User: How does a small helical binder grip a surface where nonpolar patches lie among charged side chains and exposed backbone? The target is tRNA(adenine(34)) deaminase from Desulfobacterales, and the binder is a 69-residue minibinder.

Target sequence: MQQHDRDEAFMGAALGQAEKALEAGEFPVGCVIAAHPEIVASGGRRASSGPAANEIDHAEITALKRLYESRYPGSRRELTMYVTMEPCLMCYGAALIAGIGRIVYAYEDVMGGGTACRLEVLAPLYKNAEIRIIPHVLREQSLALFCRFFSDPQNTYLQGTLLAEYTLCQK

Starting binder: SNELRLQGHEIAIARSEERVEQFEADGEPELAAYYRRGLEEDFRRPYPKLRRYARKLANGEPDDDPDDQ

In silico complex, binder last:
């Protein structure tokens, strides 16, 4: 309802970050962290290719670093992280540690998504986390960006993987 | 490969089923119903090119689908 329209608007902003990453030849993941009506921090995937490539510079990590740099004065439990692909286990853990209250994602990551991790069997920091996860907001728009990425032979990142094959068979 | 495509769809279905169950357990039946419809419409039904492969696999037939080219 009203929350759904807000989620679509902020996911649209995250898709803008993903589009910029795609235009730069990067894996097209975008992230915004918001407390309605404000976007507090944002980021896009970096270093997915080239000699300095790494698996740490995910969009969520960039956005979380910028959230810390912003010195956001409110409770981080009121923040929602909008991300165009389901967070991996690393980024899910980072969001939990940061105290993010809500994650909304667009496109499921069947290869590396971490949001099905069972928190109730982990140490108290994670077991007691109160986090909500809302899947598949603007899924088709995010799927389209990944199809563009994997269809371009110039893009070598994750080609031939479970994720690439799953993605391309949906176009 | 068709094997990877089918594996991905099976994971997506399982993940969606788990999410629906979580919404039900959390006392959010309207949200659970919303995502159950998405599961049936977006994940179970709309993979027609994989249905042929899945039937061939169940029947012990070789994968000769040209989509791997």
């Amino acid at each position: 309802m009203q929350q759904h329209d807000r989620d679509e608007a902020f996911m649209g902003a995250a898709l803008g970050q993903a589009e910029k990453a795609l235009e730069a030849g990067e894996f097209p993941v975008g992230c915004v962290i918001a407390a309605h009506p404000e976007i507090v921090a944002s980021g896009g995937r970096r270093a997915s290719s080239g000699p300095a490539a790494n698996e740490i510079d995910h969009a969520e990590i960039t956005a979380l670093k910028r959230l810390y740099e912003s010195r956001y004065p409110g409770s981080r439990r009121e923040l929602t992280m909008y991300v165009t692909m389901e967070p991996c286990l690393m980024c899910y853990g980072a969001a939990l540690i940061a105290g993010i209250g809500r994650i909304v994602y667009a496109y499921e990551d069947v290869m590396g998504g971490g949001t099905a991790c069972r928190l109730e069997v982990l140490a108290p920091l994670y077991k007691n986390a109160e986090i909500r996860i809302i899947p598949h907001v603007l899924r088709e728009q995010s799927l389209a960006l990944f199809c563009r990425f994997f269809s371009d032979p110039q893009n070598t990142y994750l080609q031939g993987t479970l994720l690439a094959e799953y993605t391309l068979c949906q176009k | 490969s068709n094997e990877l495509r089918l594996q991905g769809h099976e994971i997506a279905i399982a993940r969606s089923e788990e999410r629906v169950e979580q919404f039900e357990a959390d006392g959010e039946p309207e949200l659970a119903a919303y995502y159950r419809r998405g599961l049936e419409e977006d994940f179970r039904r709309p993979y027609p090119k994989l249905r042929r492969y899945a039937r061939k696999l169940a029947n012990g037939e070789p994968d000769d689908d040209p989509d791997d080219q």

Reply: It has to cover those patches while suiting the polar groups around them. All structures and outcomes here are computed, and none has been checked by experiment.

User: What happens with R5F and E28D together?

Reply: Binder Arg5, in helix 1, lies against target Glu165 and Cys169 and forms a salt bridge with the glutamate. Binder Glu28, in a loop, pairs with target Arg132. Predicted affinity is about the same, so the start remains the running best. Phe5 keeps only the Cys169 contact, while Asp28 still reaches Arg132. The bridge at position 5 appears dispensable.

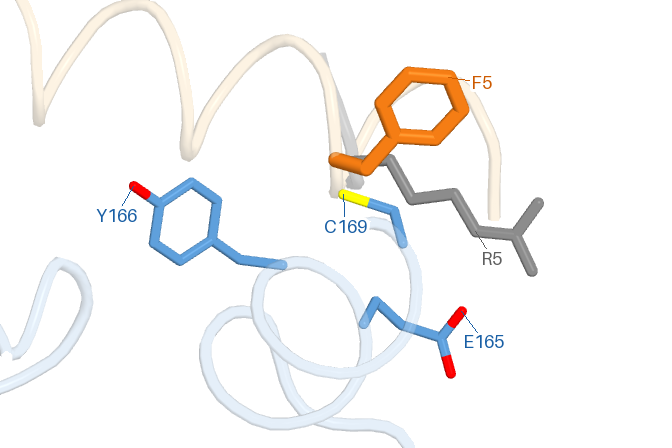
R5F beside target Glu165, Tyr166 and Cys169, with the old side chain gray, the new one orange and target residues blue. Throughout, dashed lines are the polar contacts of just the one model drawn; a bond that most other predictions lack is treated as absent in the text.

User: And I11Q with Y35N?

Reply: Binder Ile11, in helix 1, rests on target Val110. Binder Tyr35, in helix 2, covers target Pro135 and hydrogen-bonds to its backbone. This mutant scores below the running best. Gln11 bonds to the Val110 backbone and Asn35 to target His136. Binder Leu31 and Tyr34 gain contacts, while Arg15, Arg19 and Phe23 lose some. The new bonds may not repay the lost packing, though neither change can be blamed alone.

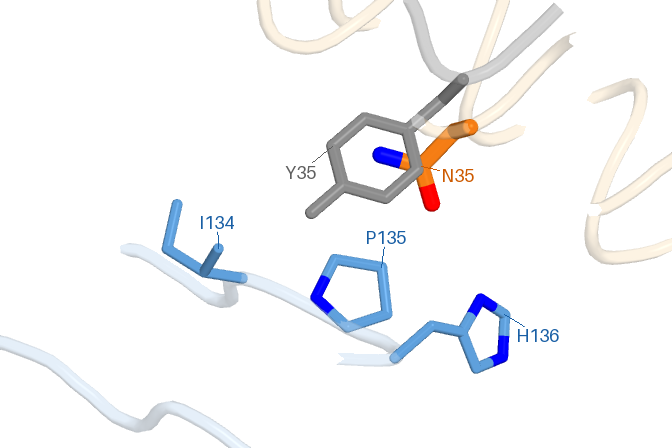
Y35N with target Ile134, Pro135 and His136.

User: What does R19Y do?

Reply: From helix 1, binder Arg19 hydrogen-bonds to target Thr115 and lies across Ile133 and Pro135. Predicted affinity increases, and R19Y joins the running best. Tyr19 preserves those contacts and adds packing and a hydrogen bond with target Tyr105. Binder Arg15 also trades its salt bridge with target Glu86 for a bond to the Thr115 backbone. A ring with a polar tip plausibly suits these strands, where nonpolar surface adjoins hydroxyl groups.

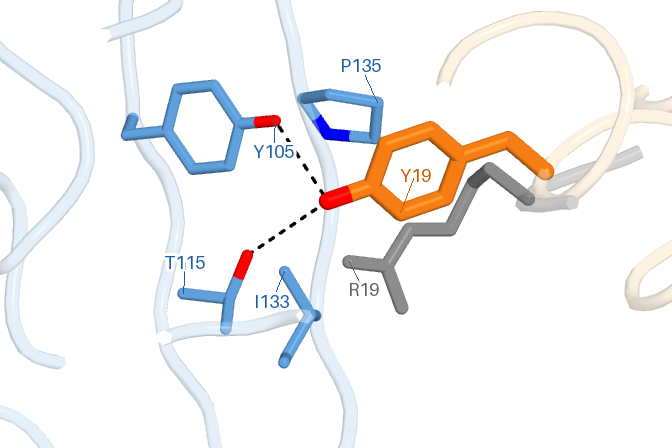
R19Y among target Tyr105, Thr115, Ile133 and Pro135.

User: How about F43L?

Reply: Binder Phe43, in helix 2, sits against target Glu108, His136 and Arg139. With leucine, predicted affinity is lower. Leu43 makes no lasting contact with the target, suggesting that hydrophobicity is insufficient without the ring's reach and flat face.

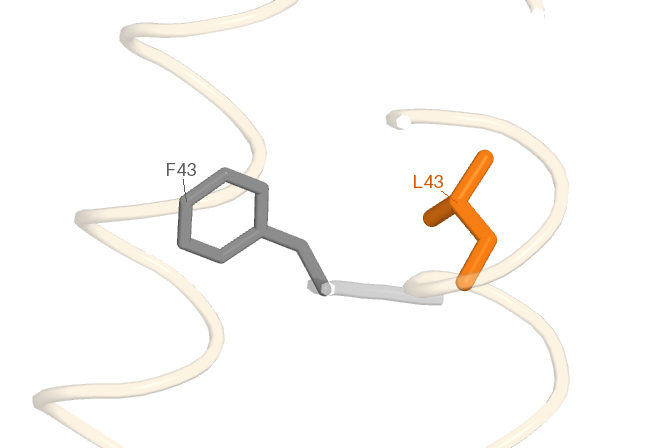
F43L, with the old binder overlaid on the new pose and no target residue near enough to draw.

User: And Y35F?

Reply: Binder Tyr35 both touches target Pro135 and bonds to its backbone. Removing the hydroxyl is predicted to be damaging. Phe35 lies against target Ile134 and Pro135 but lacks the hydrogen bond, so that polar attachment probably matters.

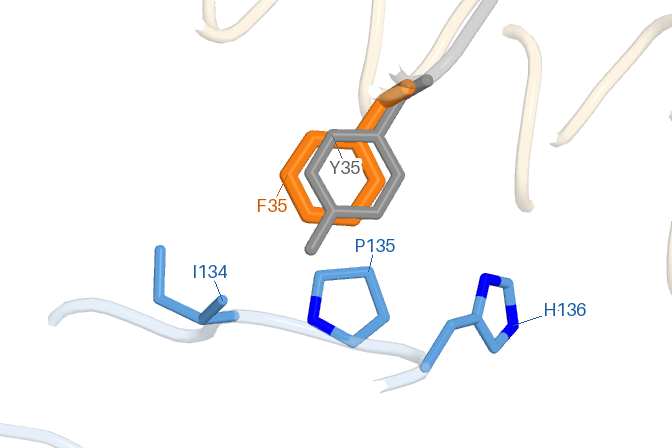
Y35F beside target Ile134, Pro135 and His136.

User: What about F43S?

Reply: This replaces the binder ring that meets target Glu108, His136 and Arg139. Predicted affinity decreases. Ser43 finds no stable partner, probably because it is too short to span the gap.

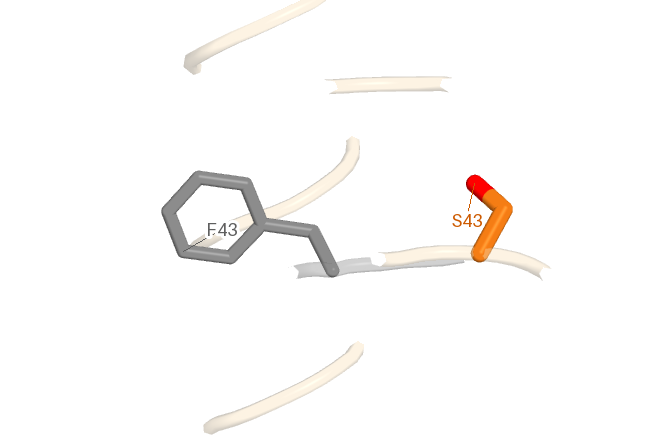
F43S, with the earlier binder superposed on the new pose and no target residue within drawing range.

User: How does I11E fare?

Reply: Binder Ile11 makes a nonpolar contact with target Val110. The mutant scores far below the running best. Glu11 still touches Val110, while binder Arg15 returns to target Glu86 and releases the Thr115 backbone. The likely cost is stripping water from a carboxylate to hold it against a hydrophobic side chain.

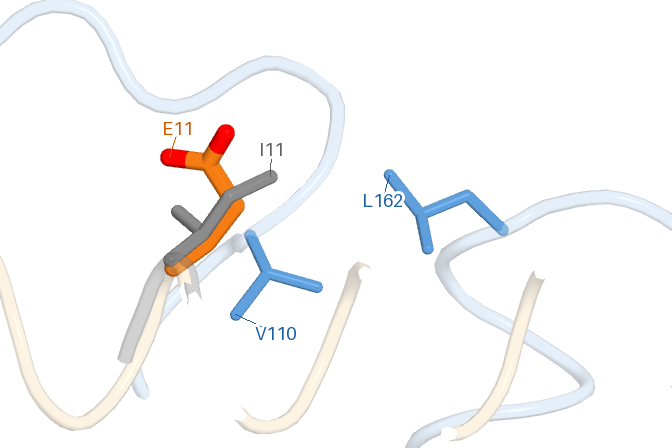
I11E with target Val110 and Leu162.

User: What follows from D42Y?

Reply: Binder Asp42, in helix 2, sits near another negative charge, target Glu140. Predicted affinity is essentially unchanged, and the change is not kept. Tyr42 leans on Glu140, so replacing the apparent repulsion with a neutral contact seems to offer little.

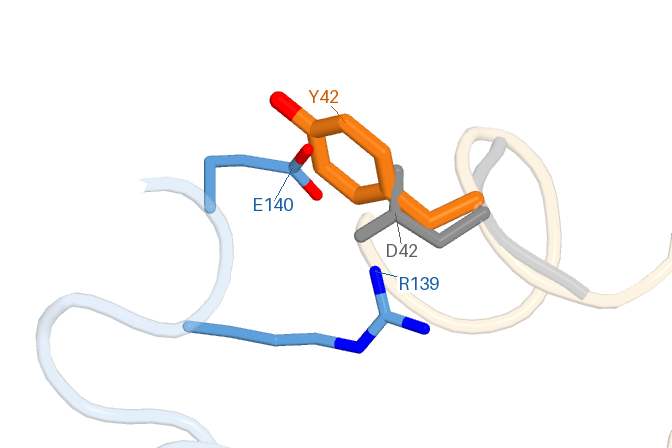
D42Y near target Arg139 and Glu140.

User: And Q7A?

Reply: Binder Gln7, in helix 1, rests against target Leu162. Alanine is predicted to be tolerated, without displacing the running best. Ala7 only grazes the leucine, which suggests that this contact contributes little.

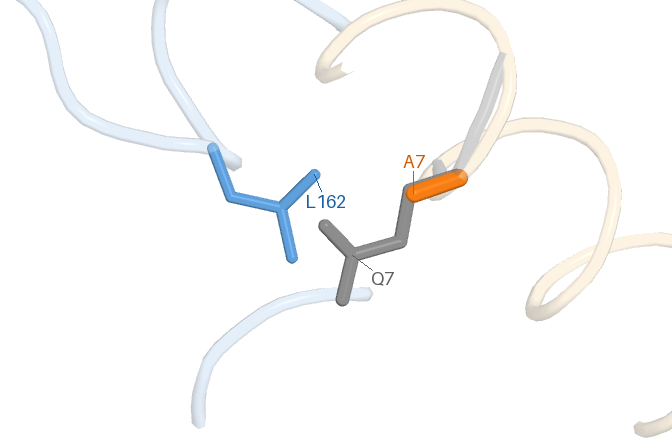
Q7A beside target Leu162.

User: What does F43E give?

Reply: Binder Phe43 again starts against target Glu108, His136 and Arg139. The mutant scores below the running best. Glutamate could in principle pair with Arg139, but Glu43 holds no consistent contact. As with leucine and serine, the missing ring is the likely cause.

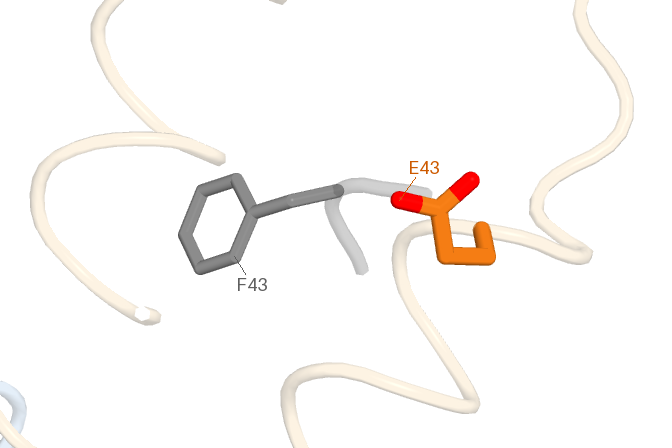
F43E, with the old binder laid over the new pose and no target residue close enough to show.

User: How about A12E?

Reply: Binder Ala12, in helix 1, tucks against target Tyr166. The change is predicted to be damaging. Glu12 hydrogen-bonds to target His136 but presses against the like-charged Glu108. Binder Tyr19 also loses its bond to target Thr115, and binder Phe23 leaves target Pro135. Repulsion and added bulk may shift how the helix sits.

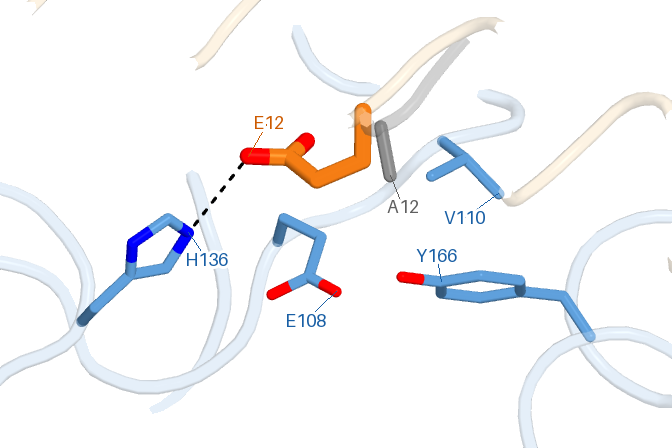
A12E among target Glu108, Val110, His136 and Tyr166.

User: What about H9Y together with D42R?

Reply: Binder His9, in helix 1, only brushes target Tyr166, and binder Asp42 lies near target Glu140. Predicted affinity is higher, so both changes join R19Y in the running best. Tyr9 settles against target Tyr166 and Gln170. Arg42 forms a salt bridge with Glu140 and lies along target Arg139 despite their shared charge. Binder Ala12 and Phe23 lose their respective contacts with target Tyr166 and Pro135. The gain could come from the aromatic packing, the charge pair or both.

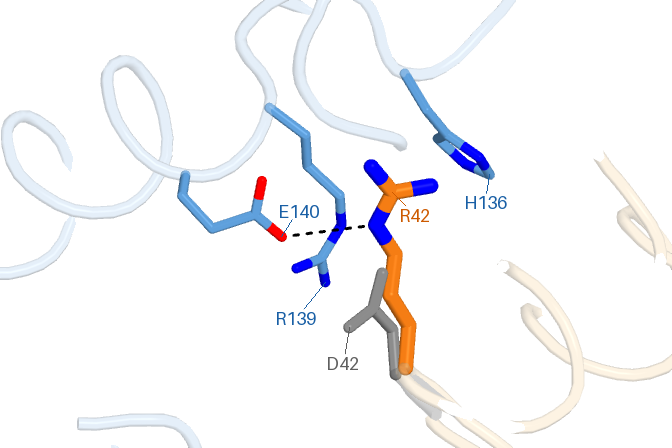
D42R with target His136, Arg139 and Glu140.

User: And Q7M with Y9F?

Reply: Binder Gln7 touches target Leu162, and binder Tyr9 meets target Tyr166 and Gln170. The mutant scores about level with the running best, which stands. Met7 and Phe9 retain those contacts, and Phe9 adds target Cys169. The hydroxyl at position 9 looks unnecessary.

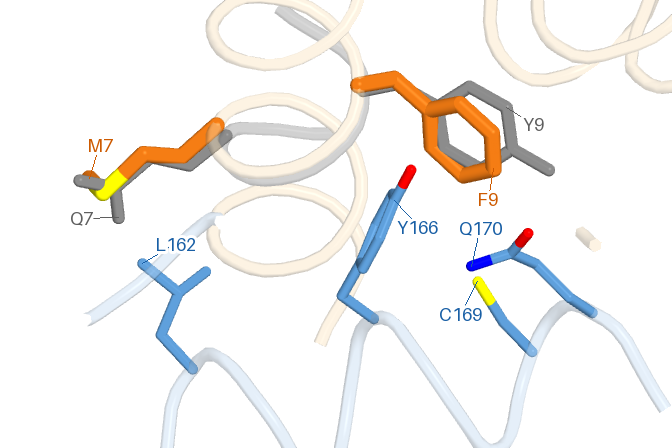
Y9F and Q7M beside target Leu162, Tyr166, Cys169 and Gln170.

User: What does D63T do?

Reply: Binder Asp63 is in a loop and has no regular partner on the target. Predicted affinity holds steady, and the aspartate stays. Thr63 has no partner either, consistent with a position outside the interface.

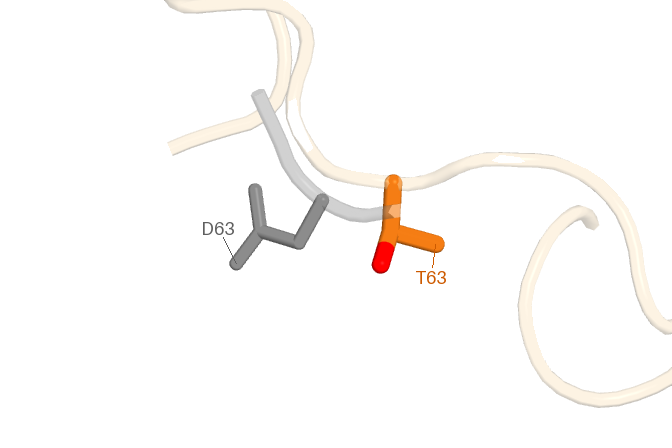
D63T, with no target residue near enough to draw.

User: And P48A?

Reply: Binder Pro48, in helix 2, makes no sustained target contact. Alanine is predicted to be advantageous and is carried into the running best. Ala48 does not engage the target either, so contacts do not explain the gain. One possibility is a steadier helix, since alanine supplies the backbone amide hydrogen that proline lacks.

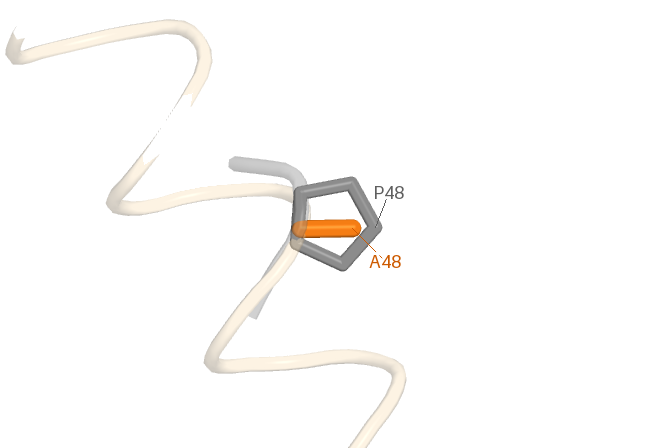
P48A, with no target residue within drawing range.

User: How does F43Y compare?

Reply: Binder Phe43 still meets target Glu108, His136 and Arg139. Tyrosine is predicted to be tolerated, with no clear gain, so phenylalanine stays. Tyr43 keeps the packing and hydrogen-bonds to each of those residues, while binder Tyr35 gains contact with target His136. The ring appears to be what counts, and the new bonds may merely replace bonds to water.

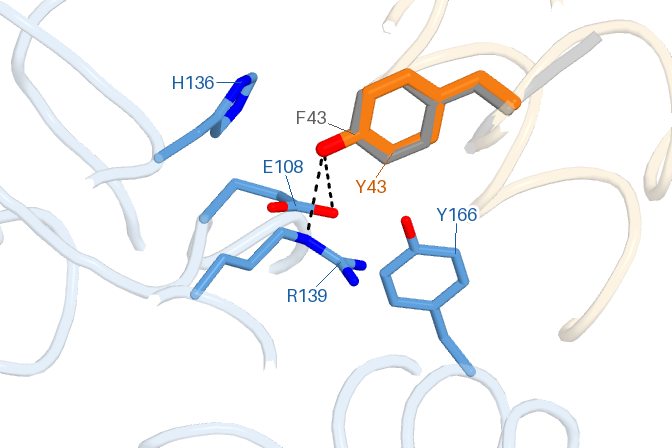
F43Y among target Glu108, His136, Arg139 and Tyr166.

User: What happens with Y19N and Y35E?

Reply: Binder Tyr19 bonds to target Tyr105 and Thr115 and covers Tyr105, Ile133 and Pro135. Binder Tyr35 holds target Pro135 through packing and a backbone hydrogen bond. Predicted affinity is about the same, and the running best keeps both tyrosines. Asn19 only skims target Tyr105, Pro135 and His136, while Glu35 bonds to His136. Binder Arg15 regains its bridge to target Glu86 and rests on Thr115, and binder Phe23 moves from target Ile134 to Pro135. These adjustments may compensate, but the contacts do not fully explain why losing both rings costs so little.

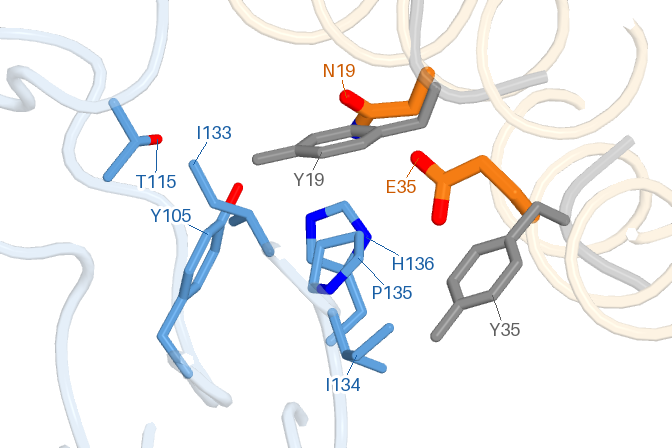
Y19N and Y35E with target Tyr105, Thr115, Ile133, Ile134, Pro135 and His136.

User: And R5H?

Reply: Binder Arg5 forms a salt bridge with target Glu165 and lies against it and Cys169. There is no clear shift in predicted affinity, so arginine stays. His5 touches both residues and hydrogen-bonds to Glu165, again suggesting that the salt bridge is optional.

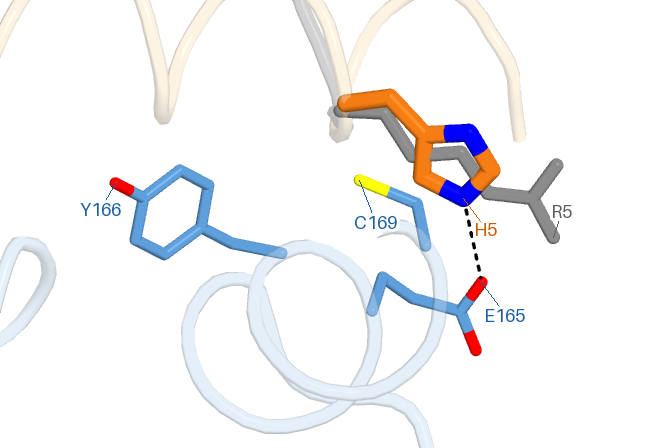
R5H beside target Glu165, Tyr166 and Cys169.

User: Which design is best overall, and what does this target want?

Reply: The design carrying H9Y, R19Y, D42R and P48A scores far above the start, and its interface is predicted with confidence.

Its sequence: SNELRLQGYEIAIARSEEYVEQFEADGEPELAAYYRRGLEERFRRPYAKLRRYARKLANGEPDDDPDDQ

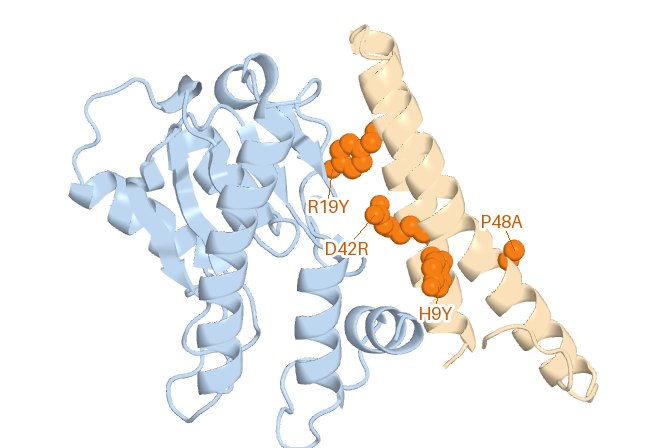
The whole final complex, with the target pale blue, the binder pale orange and side chains that differ from the start as orange spheres.

The predictions favor a nonpolar side chain at binder position 11 against target Val110, and an aromatic ring at 43 against target Glu108, His136 and Arg139. Along the target strands bearing Tyr105 and Pro135, they prefer tyrosine to arginine at binder position 19 and to phenylalanine at 35, although Asn19 with Glu35 does comparably well.

They also favor, as a pair, a ring at binder position 9 against target Tyr166 and arginine at 42 beside target Glu140. Away from the interface, alanine is preferred to proline at 48. Binder positions 5, 7 and 63 accept the alternatives tried, and either acidic residue at 28 reaches target Arg132.

The changes to avoid, by these predictions, are glutamate at binder position 11 above all, glutamate at 12 near target Glu108, removal of the Tyr35 hydroxyl alone, the combination of Gln11 and Asn35, and loss of the ring at 43.